The target is a lipocalin-like domain-containing protein from Acetobacteraceae.

Target sequence: MKEKMIGIWRLVQVTARDPEGRIIPSEFGPTPIGTVQFDAERMMAALGDSRPPAAGETRFWVAYTGVWDFDGTVLSTRVDAAHPANRIGTDQVRQVRFEGARVVLQPPLRMVKGVVNHLELAWEKVG

Starting nanobody (both chains are numbered sequentially): QVQLQESGGGLVQAGGSLRLSCAASGHTFIVRKTGWFRQAPGKEREFVGAIKFKDGETSYADSVKDRFTISRDNAKNTVYLEMNNLKPEDTAVYYCAAGAIGSRRVSDEDWYSYWGQGTQVTVSS

In silico complex, binder last:
Amino acid sequence: MKEKMIGIWRLVQVTARDPEGRIIPSEFGPTPIGTVQFDAERMMAALGDSRPPAAGETRFWVAYTGVWDFDGTVLSTRVDAAHPANRIGTDQVRQVRFEGARVVLQPPLRMVKGVVNHLELAWEKVG
Amino acid sequence: QVQLQESGGGLVQAGGSLRLSCAASGHTFIVRKTGWFRQAPGKEREFVGAIKFKDGETSYADSVKDRFTISRDNAKNTVYLEMNNLKPEDTAVYYCAAGAIGSRRVSDEDWYSYWGQGTQVTVSS
């Protein structure tokens, strides 16, 4: 099972939906960018909004590294380095489904600005 | 994000049997293994046994092997610890714990991020 994840993947789409299934803006913006790499023991990810920020602002981005596991349906990482740093020492857990050449990762539901977000991140293998 | 609730503890005569339950709620897909640990008064908490959700593989501490059995009911999000031929040395508070990293050593408490409150098991002579 882990063999399916080993390699380098490029972020191709982020979809955020409200509880009624309506597409809403995501924190990653309309043109998300990111890379995740898995080797046999560790993974690393960096992803964010590809748009240049306005003067005096910073672009939304997240990154983390850690040891990982995948059992065919759930991907988990024990994080040992991250931005933002509050992820360090936590387990980042995603539901996983495969759609053709894409893998879709779905984190637990989150509240963003008072709205529950159903987030899906689609990745394509590049190496 | 995951809550665990133990039940089924109590007082039992030596040689008797008891079944503990560990019910999970919340984001239960996160749980990839459930372990049972116990702590007797004045002792460090110790591993009892665990079940991995990927393949159902169970593991047990030597002191309880062949007397305790762990099983899982996926539909109820519940893991059971069946304890047979109980001895006074089995007296302890029993905790269930859930881990998100199933492949890591099941006896290592560091790989369990969610814990129940514990349930008392007392075995009288």

Every structure and binding outcome here is a computational prediction, and none comes from an assay.

## A100R

Is A100R bad news for binding? Yes, predicted binding suffers. In CDR3, A100 rests against the target's D91 and makes a backbone hydrogen bond to its S76. Arginine might seem a natural partner for aspartate, but this candidate has no reliable pose, perhaps for lack of room.

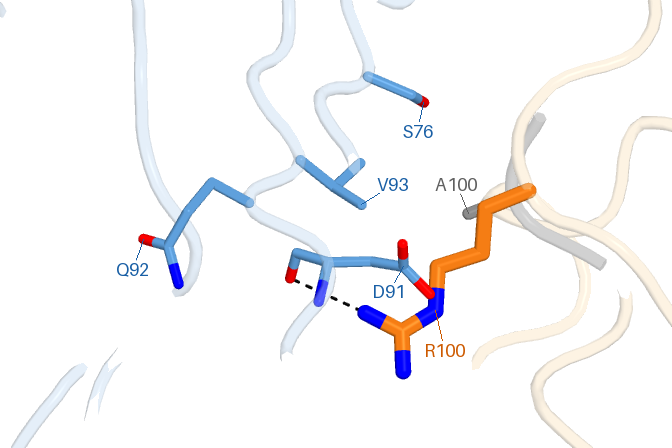
A100R near the target's S76 and D91, with the old side chain gray, the new one orange and target residues blue. Each close-up shows one of several predicted models, with close polar atoms joined by dashes; the text follows the consensus of the predictions, so the two can differ.

## F29L

What does F29L do to binding? It lowers predicted affinity. F29, in CDR1, lies against the target's V93, Q95 and P108. Leucine is also hydrophobic, yet leaves the placement uncertain, suggesting that a broad, flat ring matters here.

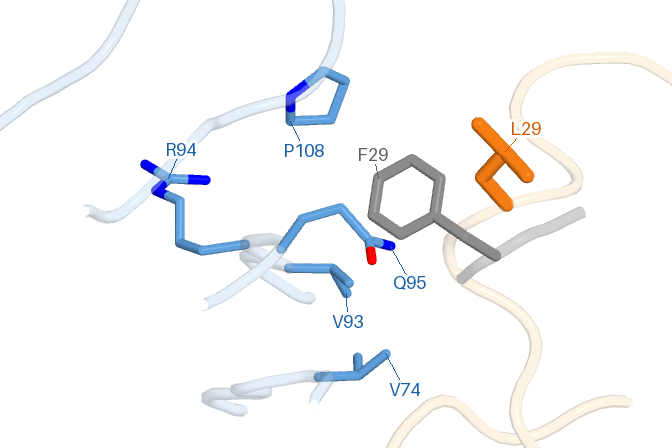
F29L beside the target's V93, Q95 and P108.

## F29N, K54L and I101T

Does the binder attach better with F29N, K54L and I101T? No, it is predicted to attach less well. The candidate gives up the F29 ring, the CDR2 lysine against the target's D71, and the CDR3 isoleucine against its D69 and T77. No dependable pose emerges, and the blame cannot be divided.

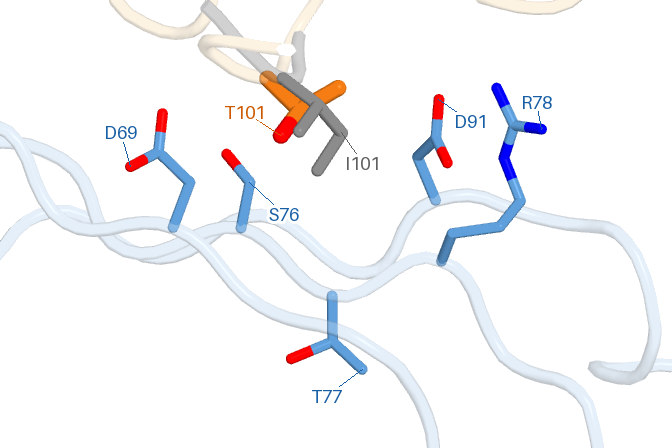
I101T overlaid on the earlier pose, near the target's D69 and T77.

## F29S

Does F29S gain or lose affinity against the running best? It loses predicted affinity, and its pose is uncertain. Serine is probably too small and polar to cover the target's V93 and P108 as phenylalanine does.

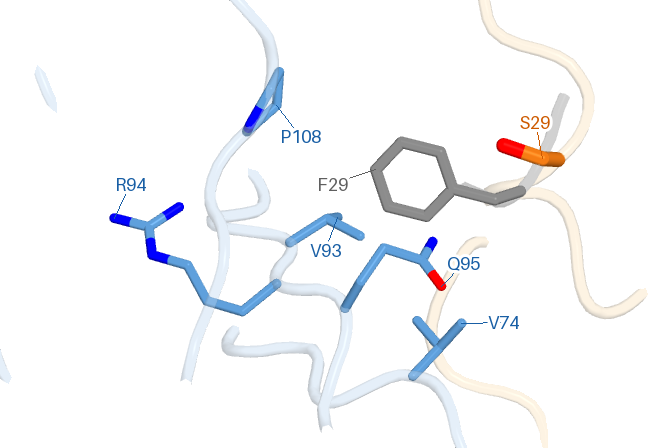
F29S with the target's V93, Q95 and P108.

## I30A

Does I30A hurt binding? No, predicted binding rises, and this becomes the running best. Isoleucine and alanine at this CDR1 position both touch the target's V93. The extra bulk seems unnecessary, though the contacts don't explain the gain.

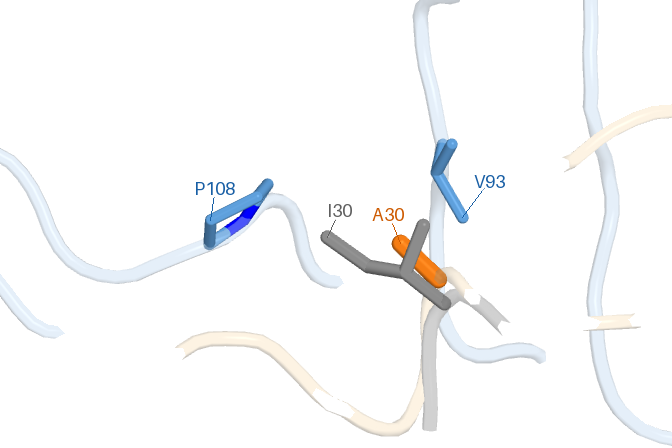
I30A near the target's V93 and P108.

## S113I

How does binding fare with S113I? The prediction is a reduction. S113, in CDR3, hydrogen-bonds to the target's D91. Isoleucine cannot make that bond, and without a trustworthy pose there is no sign of anything replacing it.

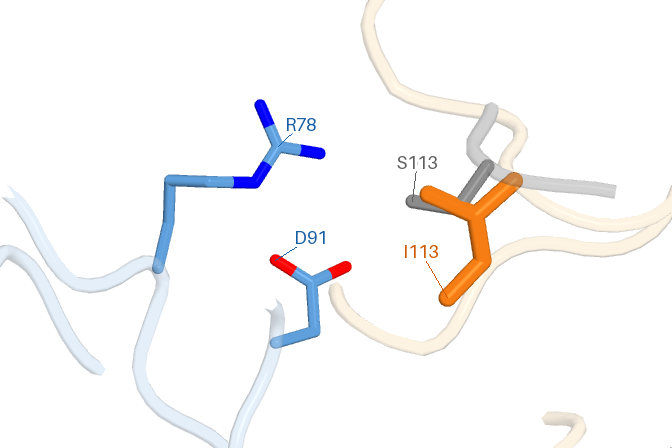
S113I beside the target's R78 and D91.

## A100H

Does A100H help the binder hold on? No, the modelled hold is much weaker, with no clear pose. Like arginine, histidine far outsizes alanine, and it may push the binder's backbone away from the target's S76.

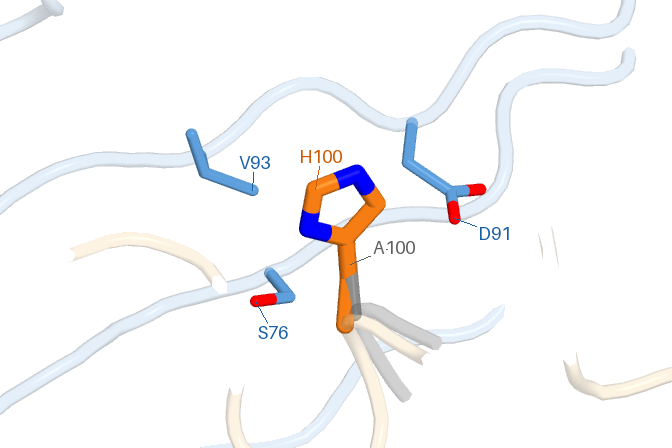
A100H near the target's S76, D91 and V93.

## R32Y

Is affinity gained or lost with R32Y? Predicted affinity drops sharply. R32, in CDR1, forms a salt bridge with the target's D71 and leans on its V74. Tyrosine has no positive charge to offer, which may be why no convincing pose appears.

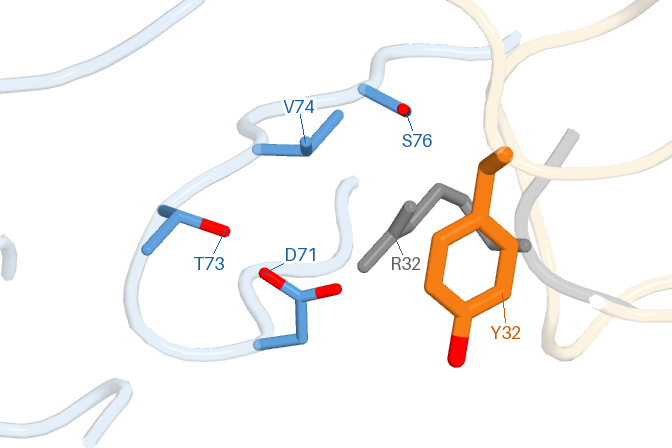
R32Y with the target's D71, T73 and V74.

## S113L

Is S113L a setback? No, predicted binding improves, giving a new running best. Leucine trades serine's hydrogen bond to the target's D91 for packing against its R78, T90 and D91. Isoleucine gives up the same bond and fares worse, so shape probably decides: leucine branches farther from the backbone and may fit more easily.

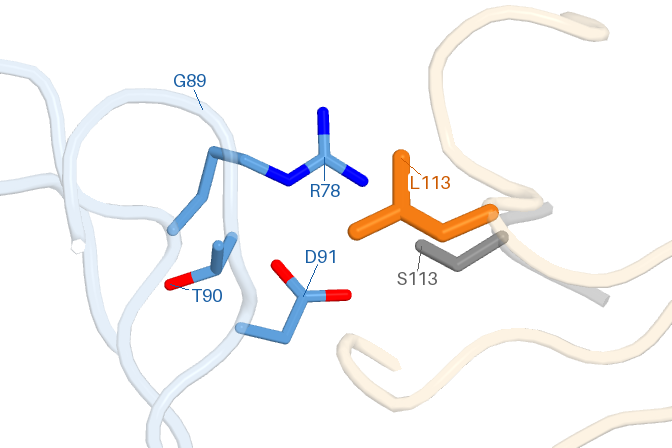
S113L among the target's R78, T90 and D91.

## R32W

What is the outcome of R32W? A large reduction in predicted binding, with no settled pose. Tryptophan offers plenty of surface for the target's V74 but, like tyrosine, cannot form a salt bridge with its D71.

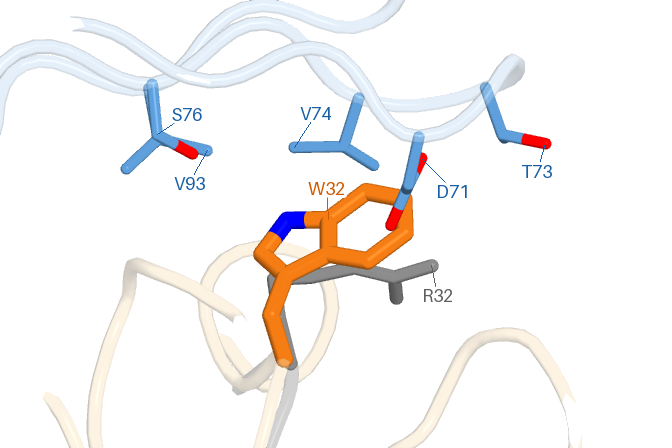
R32W overlaid on the earlier pose, near the target's D71 and V74.

## I101L

Does the binder grip better after I101L? Yes, it is predicted to, and the edit is kept. In the running best, I101 touches the target's S76, T77 and D91. Leucine lets go of T77, keeps the others and reaches V67, W68, D69 and R78, while the binder's F29 picks up the target's R94. Moving the branch point apparently spreads the same atoms more usefully across these strands.

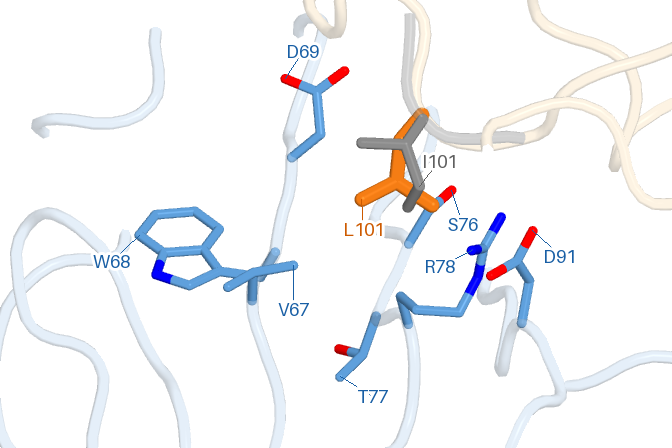
I101L with the target's V67, W68, D69, S76 and R78.

## L101P

Does L101P raise or lower affinity? It lowers predicted affinity greatly, leaving the pose in doubt. Proline lacks leucine's reach and constrains the backbone, possibly disturbing the neighbouring G102 and S103, which hydrogen-bond to the target's D69.

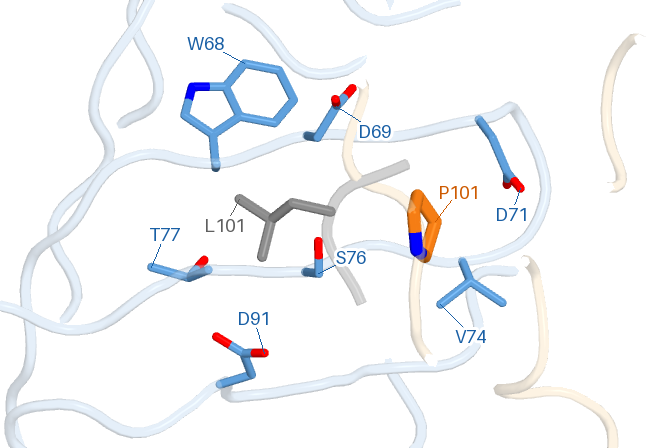
L101P near the target's D69, S76 and T77.

## L101K

Does binding suffer with L101K? Yes, the predicted loss is large, and no reliable pose is found. Although the target's D69 and D91 are nearby, a flexible, charged chain seems a poor substitute for leucine's compact packing.

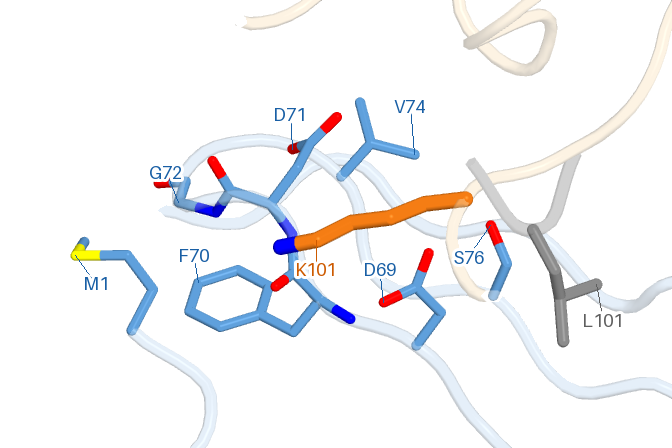
L101K overlaid on the earlier pose, near the target's D69, D71 and S76.

## H27W, F29S and S103H

What comes of combining H27W, F29S and S103H? A steep fall in predicted binding. In CDR1, W27 keeps histidine's contact with the target's P108 and adds V93. In CDR3, H103 retains the hydrogen bonds to the target's D69 and packs against D69 and D71, while the binder's K54 gains a hydrogen bond to D71's backbone.

S29, however, only grazes the target's V74 and Q95, where phenylalanine covered V93, R94, Q95 and P108. F29S also hurts alone, making it a likely contributor, though the other edits may share the blame.

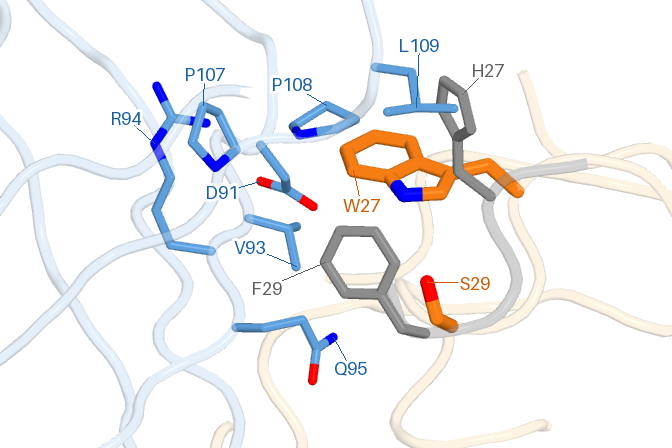
F29S and H27W near the target's V93, Q95 and P108.

## H27M, F29Y and D110K

Is attachment stronger with H27M, F29Y and D110K? Yes, the prediction improves, and all three join the running best. M27 touches the target's P108 as histidine did. Y29 keeps a ring on the target's V93 and Q95 but leaves R94 and P108. In CDR3, K110 preserves aspartate's backbone hydrogen bond to the target's R78 despite the reversed charge.

The binder's R104 also gains a hydrogen bond to the backbone of the target's W68, while nearing the like-charged K2. With these mixed changes, no single edit can take the credit.

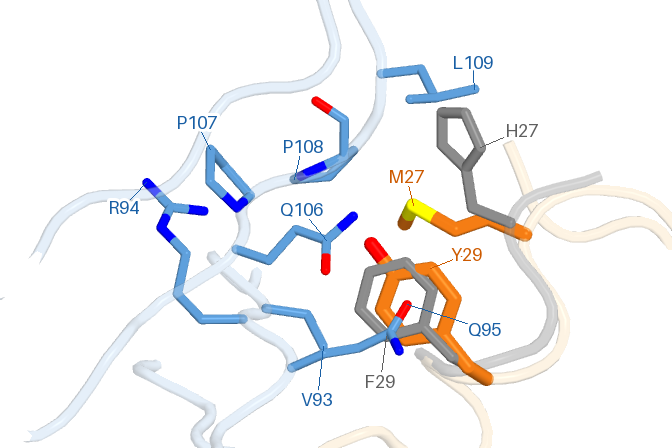
F29Y and H27M near the target's V93, Q95 and P108.

## R32M

Does R32M add affinity or cost it? It costs predicted affinity. Methionine still touches the target's V74, but loses the salt bridge to D71 and the hydrogen bond that arginine now makes to T73. The binder's K54 also slips off D71. Hydrophobic contact alone appears insufficient here.

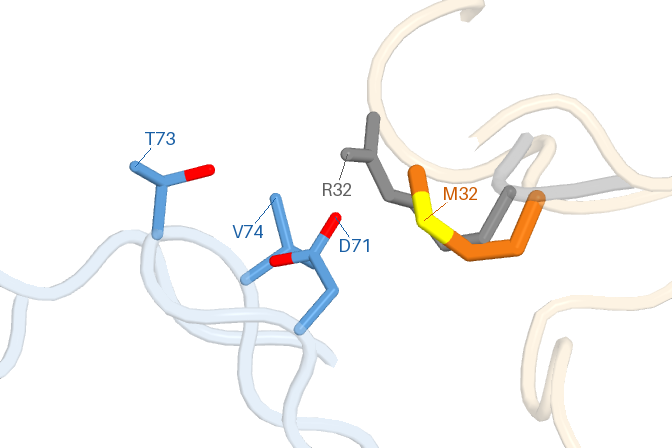
R32M beside the target's D71, T73 and V74.

## Y29S, R32N and W111Q

Are Y29S, R32N and W111Q bad for binding? Yes, predicted binding falls heavily, and no credible pose remains. The candidate removes the ring on the target's V93 and Q95, the charge paired with its D71, and the CDR3 tryptophan against its V67 and R78. Any of these losses could contribute.

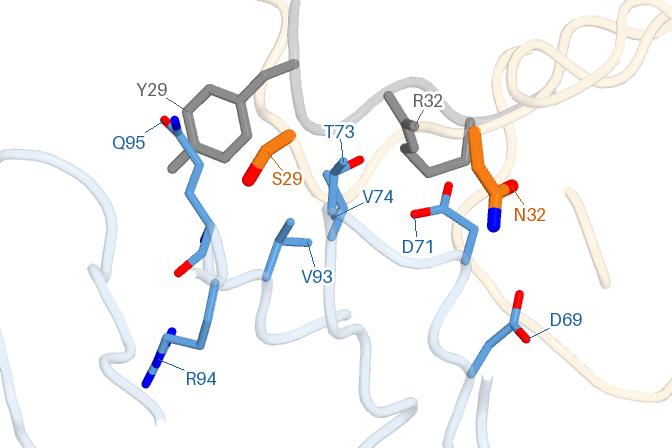
Y29S and R32N overlaid on the earlier pose, near the target's D71, V74, V93 and Q95.

## The resulting design

The best design carries H27M, F29Y, I30A, I101L, D110K and S113L. It has a confidently modelled interface and is predicted to bind far better than the starting nanobody.

Final sequence: QVQLQESGGGLVQAGGSLRLSCAASGMTYAVRKTGWFRQAPGKEREFVGAIKFKDGETSYADSVKDRFTISRDNAKNTVYLEMNNLKPEDTAVYYCAAGALGSRRVSDEKWYLYWGQGTQVTVSS

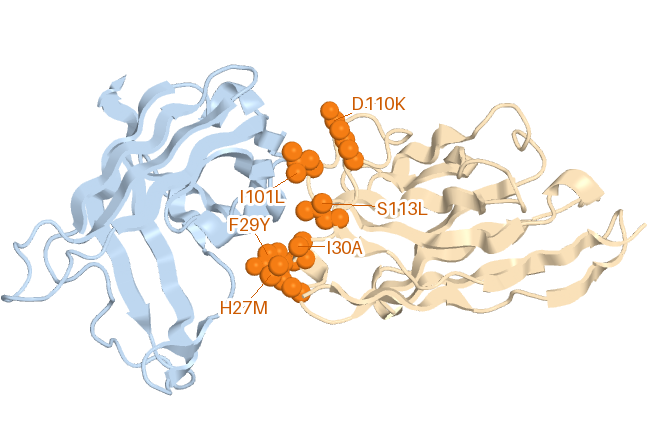
The final complex, with the target pale blue, the binder pale orange and side chains that differ from the start as orange spheres.

## What this target wants

In CDR1, the predictions favor an aromatic ring at 29 over the target's V93 and Q95, a small residue at 30, and arginine at 32 to pair with the target's D71.

In CDR3, they favor alanine at 100, close to the target's S76, and leucine at both 101 and 113, packed against the strands around its R78 and D91. The binder's hydrogen bonds from 102 and 103 to the target's D69 persist, as do R104's salt bridge to the target's E41 and W111's packing on its V67 and R78, though none is tested in isolation.

The predictions argue against losing the ring at 29 or the charge at 32, adding bulk at 100, placing proline or lysine at 101, and choosing isoleucine over leucine at 101 or 113.